# An antibody Fv and a DUF7662 domain, swap by swap

The starting design is an antibody Fv that sits against a DUF7662 domain-containing protein from Alphaproteobacteria. Everything said here about structures and binding outcomes comes from computational prediction rather than measurement.

Target: MGKYDPLGGYLRRLKTDSVDLGFAEIERILGAMLPKSAQRPQWWANQIDPQGRHVQTRAWREAGYDAFPEAGAERVRFVRRQV

Starting design: VH: EVQLVESGGGLVQPGGSLRLSCAASGFTGGPPAMNWVRQAPGKGLEWVGEIFSSGGEETTHYAESVKGRFTISRDDSKNSLYLQMNSLKTEDTAVYYCARSFKFWDGGRWISSGLNPWGQGTTVTVSS VL: DIVMTQTPLSLSVTPGQPASISCKSSQSVVSSYGLTLLNWVLQKPGQSPQRLIYENSKRSSGVPDRFSGSGSGTDFTLKISRVEAEDVGVYYCMQGYSLPTFGQGTKLEIK

A model of the two together, with the target as the first chain:
């Protein structure tokens, strides 16, 4: 079980095309704290790293979502990708 | 529920200064991105500027028409947003609104998905 | 700055009839991950502006479903399927892709 798999599971269960989640809500979903680097918007990048270095990105990307961190709010909007 | 209330408008002579305030309540998850928008009598809406935080640093941007004369600041301990207006011109006569934006990082730039809510506005008149 | 151009600037509609407002941007307002940063704002007579539509087609809470937004790239439309008396006011489009800019506004009146 990857650390971020619970977030992917949460997103797959959503009935809506988007959700805003605070960092505290994300930590409750994960059952673990976010790393300090999650304070940087680049940590939430939607590019799948070919070298597999950003494992958190897989959690929302493989659930069919892109992440958009909000400035100053410790909150992230997840939006379902249109295929 | 988020609420915004502007104050500090009034009558001022050209070349004068005025400071507007916007009291905010009901925000969660840290200080929101905030904007000033104005509307001259009988005219449309004009964005004035913004303030938002990222990584512990504040960023401000201004419309070209006010750059160098207006300064946006805030005091998070008082949940207050300010617009310091200097070197006022008759063209600055307007109702001034504060509004929250939803500022997001898209991987290469900061983007906004709208202004909501808006305050009730405060009137600034620049006349001799 | 991105210039937003609305047409028409004034619109007079019989109650119960549809209305359509166009907004064109001078450049794309779509992010690299496909978010469309186009918003519609309504200012009713004597009131503050209120957000109507955000991200092209999403209605703000409390906005009736007779309001819909659509479009892509640089061409956007707000539609009201059946105009009611309470819909009177000035409608602005606004982009959030860059430093925010507004269209000139479209005044909607009842015949």
């Amino acid at each position: 079980m990857g650390k971020y798999d619970p977030l992917g599971g949460y997103l797959r269960r959503l009935k809506t095309d988007s959700v805003d989640l605070g960092f505290a809500e994300i930590e409750r979903i994960l059952g673990a704290m976010l790393p300090k680097s999650a304070q940087r918007p680049q940590w939430w990048a939607n590019q799948i790293d070919p070298q597999g270095r950003h494992v958190q990105t897989r959690a929302w990307r493989e659930a069919g979502y892109d992440a958009f961190p909000e400035a100053g709010a410790e909150r992230v909007r997840f939006v379902r990708r249109q295929v | 529920e988020v609420q915004l209330v502007e104050s500090g408008g009034g009558l001022v002579q050209p070349g004068g200064s005025l400071r507007l305030s916007c009291a905010a309540s009901g925000f969660t998850g840290g200080p929101p991105a905030m904007n000033w928008v104005r509307q001259a009598p009988g005219k449309g809406l004009e964005w004035v500027g913004e303030i938002f935080s990222s990584g512990g640093e504040e960023t401000t941007h201004y419309a070209e028409s006010v750059k160098g004369r207006f300064t946006i600041s805030r005091d998070d301990s008082k949940n207050s947003l300010y617009l310091q207006m200097n070197s006022l011109k008759t063209e600055d006569t307007a109702v001034y609104y504060c509004a929250r934006s939803f500022k997001f990082w898209d991987g290469g730039r900061w983007i906004s998905s709208g202004l909501n809510p808006w305050g009730q506005g405060t009137t600034v008149t620049v006349s001799s | 700055d991105i210039v937003m151009t609305q047409t028409p600037l004034s619109l007079s509609v019989t109650p119960g009839q549809p209305a359509s407002i166009s907004c064109k941007s001078s450049q794309s307002v779509v992010s690299s991950y496909g978010l469309t940063l186009l918003n519609w704002v309504l200012q009713k007579p004597g009131q503050s502006p209120q957000r109507l539509i955000y991200e092209n087609s999403k209605r703000s809470s409390g906005v009736p479903d007779r309001f819909s937004g659509s479009g892509s790239g640089t061409d956007f439309t707000l539609k009201i399927s059946r105009v009611e008396a309470e819909d009177v006011g000035v409608y602005y489009c606004m982009q959030g892709y860059s430093l925010p800019t507004f269209g000139q506004g479209t005044k909607l009146e009842i015949k």

HC and LC mark the antibody's heavy and light chains, each numbered sequentially. Residues without a prefix belong to the target.

The third heavy-chain loop, CDR-H3, lies along F68 to A71. HC K103 and HC W105 form backbone hydrogen bonds there, while HC F104 and HC W110 add aromatic packing. To one side, HC S53 bonds to the backbone of G72. To the other, LC Y33 and LC L35 rest on F68, and LC E55 forms a salt bridge with R77.

Each step is compared with the current lead, initially this design.

## Around F68 and R77

Q: LC Y33 lies against N46 and F68. After LC Y33N, does the antibody attach better?

A: No, it is predicted to attach less well. No reliable pose emerges, suggesting that the aromatic ring helps seat this particular design. Tyrosine stays.

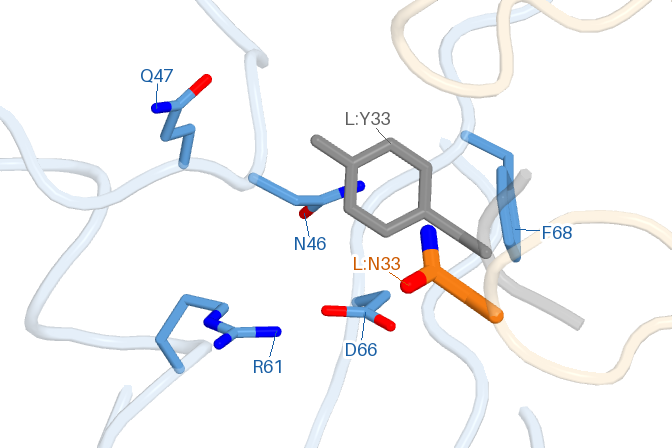
LC Y33N near N46, D66 and F68, with the old side chain gray, the new one orange and target residues blue. In every panel, a dashed line is a polar contact in that particular model; the discussion ignores those that don't recur across predictions.

Q: HC S113 hydrogen-bonds to R77. Is HC S113G worth synthesizing for tighter binding?

A: Probably not; computed binding looks unchanged. Glycine loses the hydroxyl and makes no lasting contact, so that bond appears dispensable. The current lead stands.

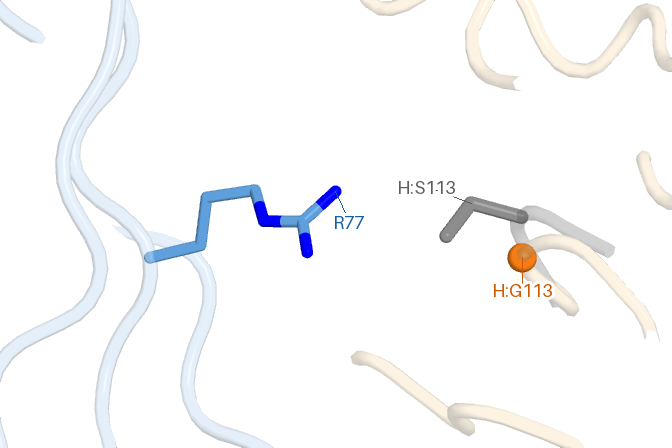
HC S113G beside R77.

Q: LC L35 nestles against F68 and V79. Does LC L35P hurt or help?

A: It hurts in the prediction, and leucine is kept. The antibody's placement becomes uncertain, perhaps because proline both shortens the hydrophobic reach and constrains the loop.

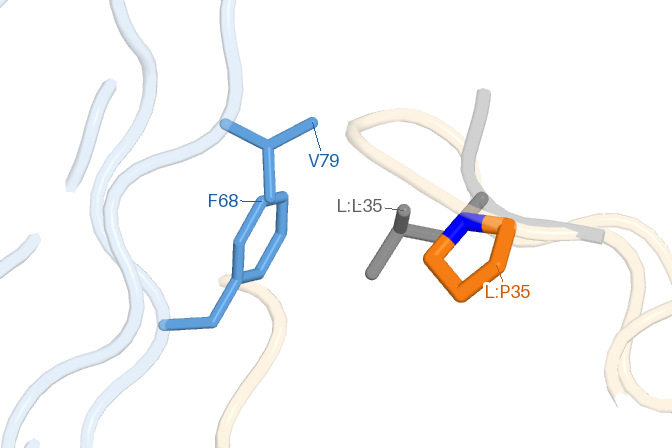
LC L35P with F68 and V79.

## The A71–G72 loop and its surroundings

Q: HC P31, in CDR-H1, only grazes A71 and G72. With HC P31K, is binding tightened or loosened?

A: Tightened, by the look of the model, and this becomes the current lead. HC K31 forms a backbone hydrogen bond with G72, and HC R100 no longer sits near the similarly charged R75. Proline lacks a backbone NH and restricts loop shape, so its removal may explain part of the gain.

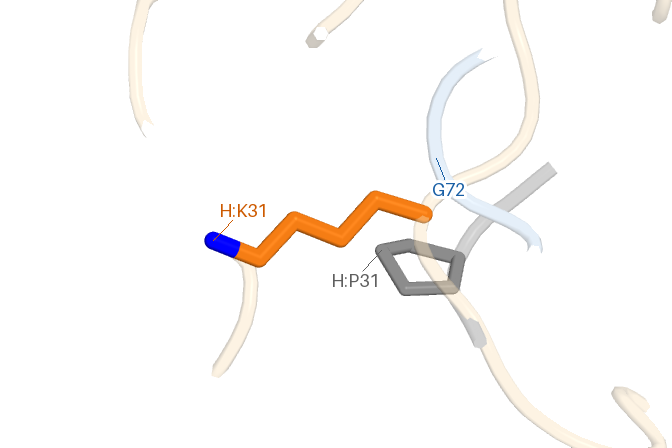
HC P31K beside G72.

Q: HC W110 covers P41 and A71, while LC K58 hydrogen-bonds to S18 and lies near the positive R77. Does HC W110S with LC K58R hurt binding?

A: Yes, predicted binding suffers badly, and neither swap is kept. The complex cannot be placed with confidence. Losing the broad indole seems a likelier cause than exchanging two positive residues, but the pair is not separated.

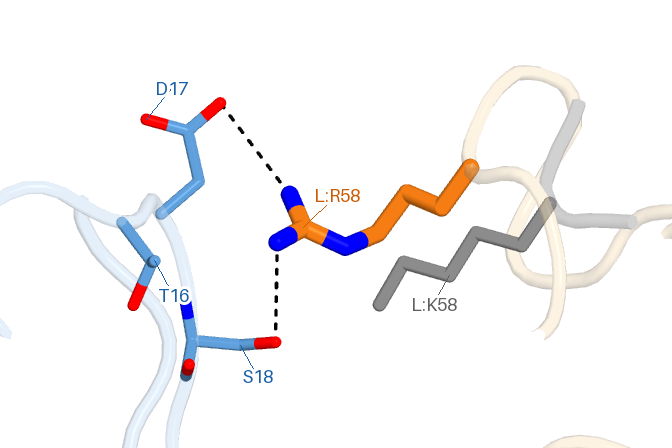
LC K58R near T16, D17 and S18.

Q: HC K31 bonds to G72, and HC F52, in CDR-H2, now just brushes A71. Does the antibody attach better with HC K31Y and HC F52V?

A: No, it is expected to attach less well, so both are dropped. Tyrosine keeps the backbone bond and valine still brushes A71. HC R100 returns near R75, while HC S113 gains a bond to R77. These mixed changes identify no clear culprit.

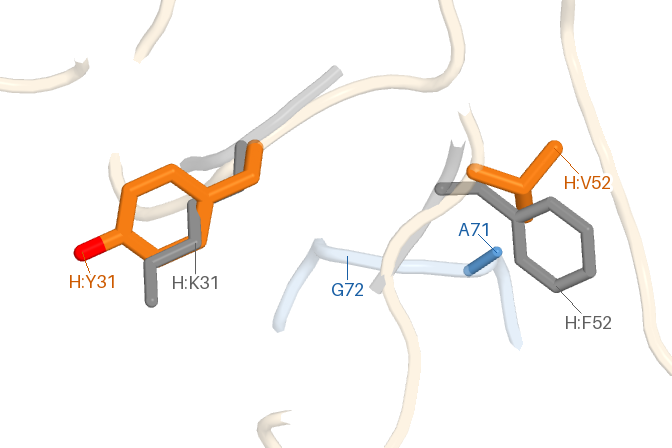
HC K31Y and HC F52V with A71 and G72.

Q: HC K31P puts proline back at the position bonded to G72, and LC N56V changes a CDR-L2 residue without lasting target contact. Is the pair worth making?

A: No, predicted binding is worse, and the current lead stands. Proline loses the bond and merely grazes A71 and G72, while valine finds no steady partner. Given the earlier single swap, proline is the likely cause.

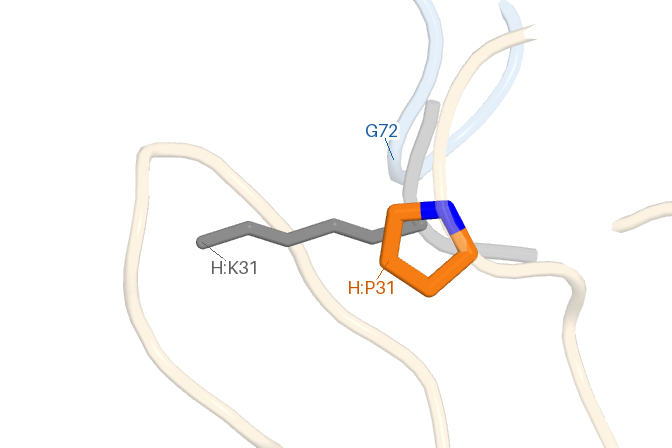
HC K31P beside G72.

Q: HC S53, in CDR-H2, also shares a backbone hydrogen bond with G72. Does HC S53Y hurt or help?

A: Neither, as modelled, so serine remains. Tyrosine gives up the bond and only skims A71 and G72, which suggests that this bond contributes little.

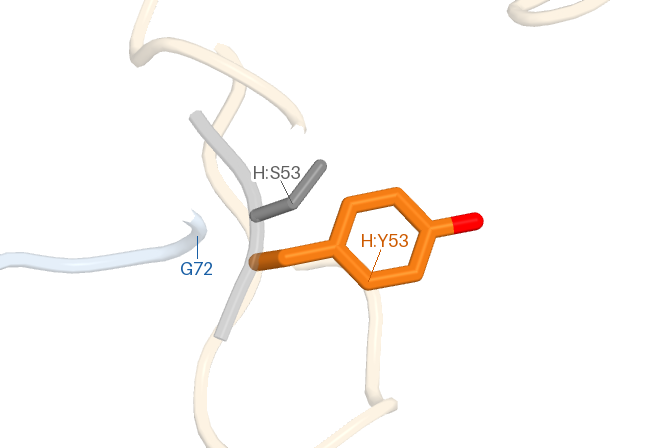
HC S53Y beside G72.

## CDR-H3 and its flanking loops

Q: HC D106 rests against F68. With HC D106R, is binding tightened or loosened?

A: Greatly loosened, according to the prediction, so aspartate stays. There is no trustworthy pose to inspect. A long, positive side chain may crowd this spot or disturb the loop, but size and charge cannot be told apart.

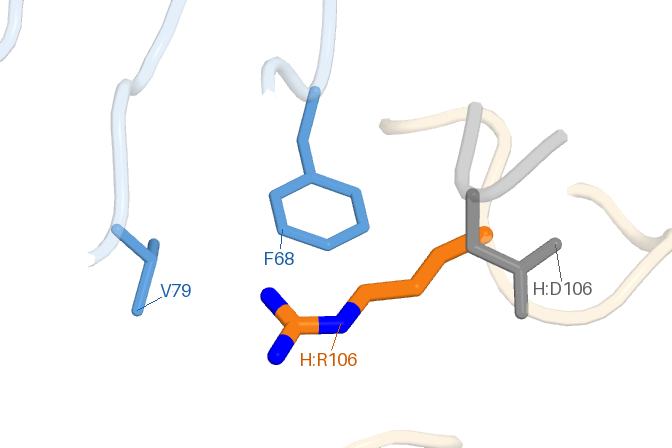
HC D106R with F68 and V79.

Q: HC F102 makes only glancing contact with E70. Does HC F102R hurt binding?

A: No, it is predicted to help greatly, and it joins the current lead. Arginine lies against E70 and forms salt bridges with both D20 and E70. Pairing with two carboxylates, which phenylalanine cannot do, apparently outweighs having the positive R75 and R77 nearby.

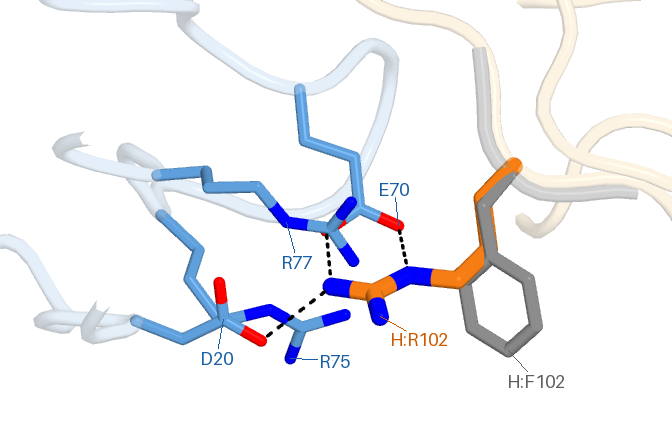
HC F102R among D20, E70, R75 and R77.

Q: HC S101 has no regular target partner, while LC Y33 now touches N46, D66 and F68. With HC S101A and LC Y33N, does the antibody become less sticky?

A: No, it is modelled as about equally sticky, and the pair is set aside. Alanine makes no steady contact, and asparagine touches only F68. LC Y33N alone scores as harmful in the starting design; perhaps the improved heavy chain now cushions the loss, or alanine compensates.

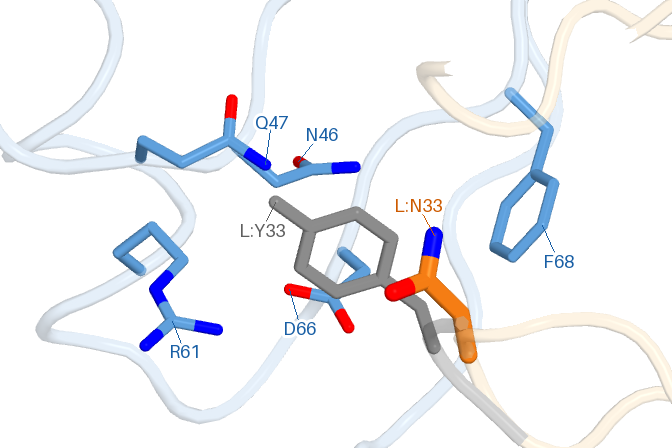
LC Y33N near N46, D66 and F68.

Q: HC G30 skims G72, and HC S53 bonds to its backbone. Do HC G30H and HC S53Q make the antibody attach better?

A: No, predicted attachment is about as before, and neither is adopted. Histidine adds packing against A73, with no evident net benefit. Glutamine keeps the G72 bond, which uses only backbone atoms.

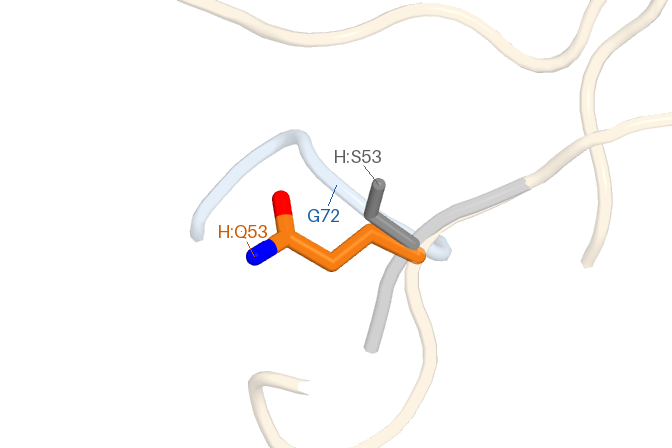
HC S53Q beside G72.

Q: HC F52 brushes A71, and HC R102 bridges D20 and E70. Is HC F52Y with HC R102F worth synthesizing?

A: No, it is expected to bind far worse, so the current lead stands. Tyrosine still brushes A71, and phenylalanine hardly reaches E70. The lost salt bridges probably dominate, even though HC K103 gains packing against A71 and LC K58 a bond to S18.

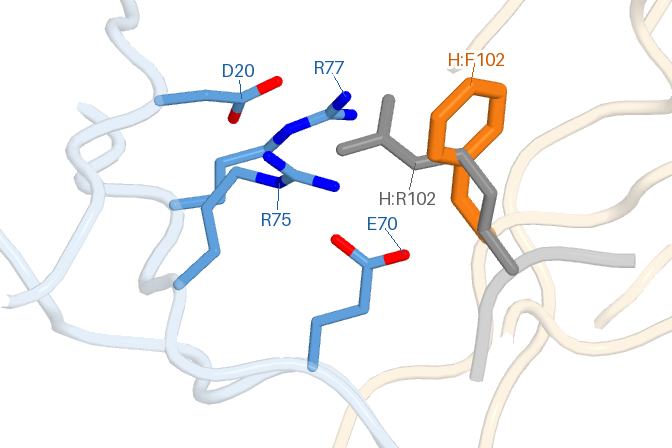
HC R102F among D20, E70, R75 and R77.

## The rim and the centre

Q: Neither LC N56 nor LC S98, in CDR-L3, consistently touches the target. Do LC N56V and LC S98T together hurt or help?

A: They help in the prediction, and both enter the current lead. Neither new residue makes lasting contact, so the contacts leave the gain unexplained, and neither swap can take sole credit.

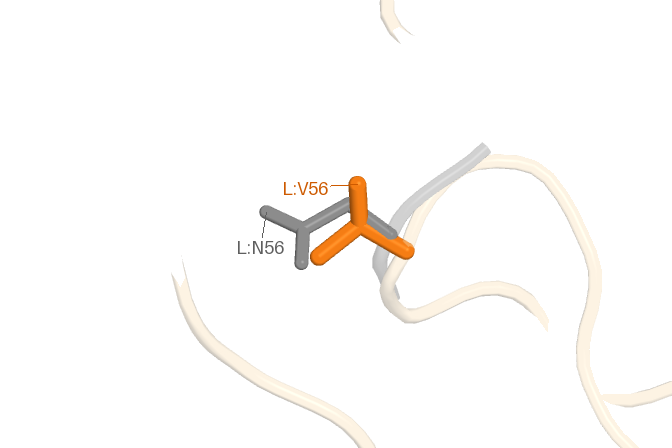
LC N56V, with no target residue close enough to draw.

Q: HC G107 and HC I111 sit in CDR-H3 without steady target partners. With HC G107N and HC I111L, is binding tightened or loosened?

A: Tightened, the model suggests, and both are carried forward. Neither engages the target itself, but HC W105 now also touches Q42, and LC Y33 hydrogen-bonds to the backbone of Q47. The pair may adjust how the loops sit.

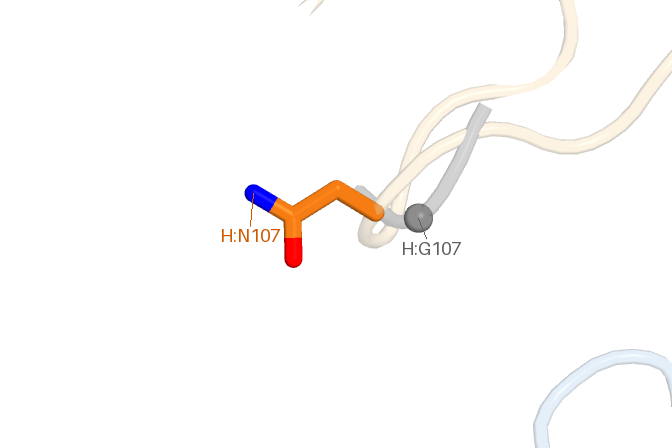
HC G107N, with no target residue near enough to show.

Q: HC G30 lightly touches G72. Does HC G30S hurt binding?

A: No, computed binding is essentially unchanged, and glycine stays. Serine reaches A73, as histidine does in the earlier pair, so that contact seems to add little.

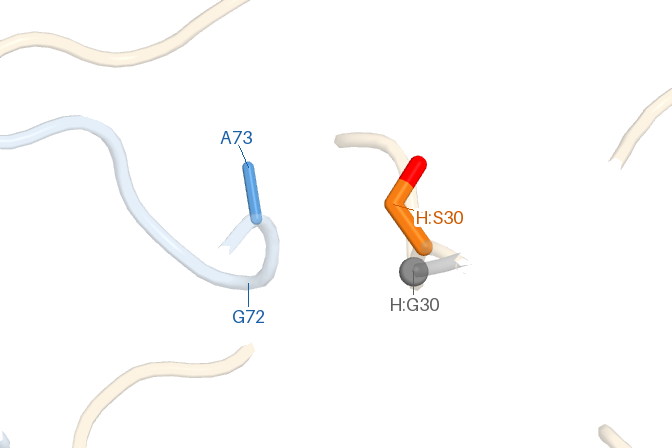
HC G30S with G72 and A73.

Q: HC R102 pairs with D20 and E70, while HC N107 has no stable contact. With HC R102F and HC N107G, does the antibody become less sticky?

A: Yes, far less sticky by prediction, and both are rejected. Phenylalanine lies against E70 without the salt bridges, and the Q42 and Q47 contacts disappear too. Earlier steps point to arginine as the main loss, though glycine may contribute.

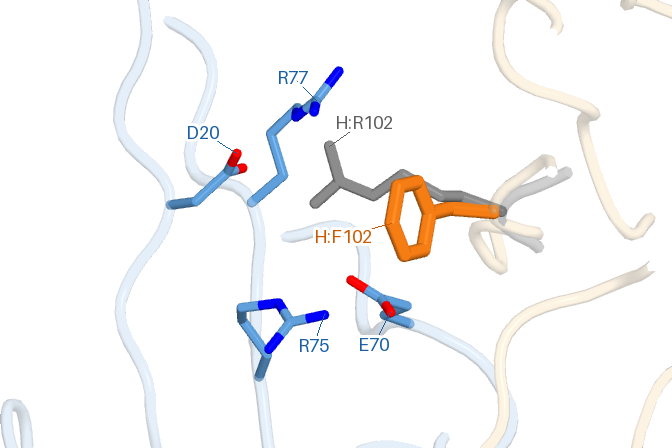
HC R102F with D20, E70, R75 and R77.

Q: HC D106 touches F68, and HC W110 spans P41 and A71. After HC D106M and HC W110L, does the antibody attach better?

A: No, it is predicted to attach far less well, and the current lead stands. Methionine still meets F68, but leucine loses P41 and scarcely reaches A71. HC W105 trades Q42 for A71, and LC Y33 loses its Q47 bond. The missing indole is a plausible cause, though the aspartate may matter too.

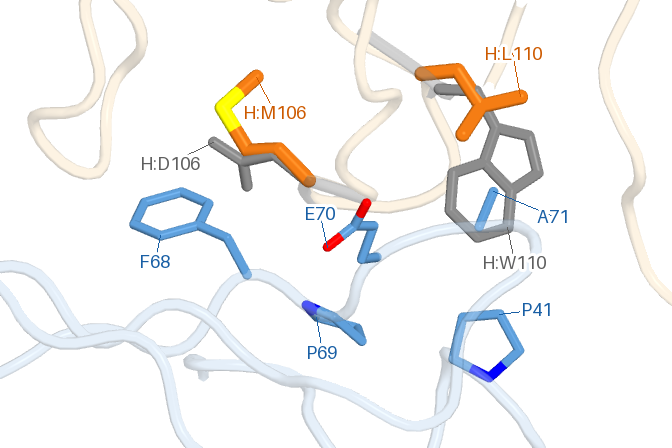
HC W110L and HC D106M with P41, F68 and A71.

## The whole interface

The best design carries HC P31K, HC F102R, HC G107N, HC I111L, LC N56V and LC S98T. It is predicted to bind far better than the start, with a confidently modelled interface.

Final design: VH: EVQLVESGGGLVQPGGSLRLSCAASGFTGGKPAMNWVRQAPGKGLEWVGEIFSSGGEETTHYAESVKGRFTISRDDSKNSLYLQMNSLKTEDTAVYYCARSRKFWDNGRWLSSGLNPWGQGTTVTVSS VL: DIVMTQTPLSLSVTPGQPASISCKSSQSVVSSYGLTLLNWVLQKPGQSPQRLIYEVSKRSSGVPDRFSGSGSGTDFTLKISRVEAEDVGVYYCMQGYTLPTFGQGTKLEIK

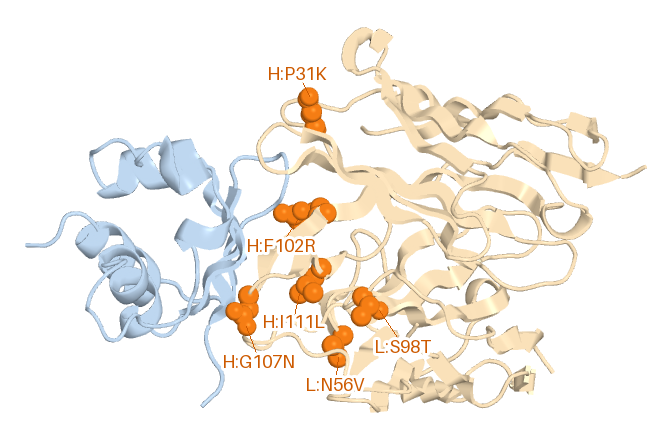
The final complex, with the target pale blue, the antibody pale orange and side chains that differ from the start as orange spheres.

The predictions favor a CDR-H3 that combines charge pairing with aromatic packing. The clearest preference is arginine at HC 102, reaching D20 and E70. HC F104, HC W105 and HC W110 together cover P41 and F68 to A71, although the first two are never varied. Backbone bonds run from HC W105 to P69, HC K103 to A71 and HC K31 to G72, where lysine is favored over proline.

Alongside, LC Y33 and LC L35 cover F68, LC E55 pairs with R77, and LC K58 bonds to S18. Paired swaps outside direct contact can also improve predicted binding, whereas those tried at HC 30, HC 53 and HC 113 change little.

The predictions argue against proline at HC 31 or LC 35, phenylalanine at HC 102 and arginine at HC 106. They also discourage shrinking HC W110, although that evidence comes only from paired swaps.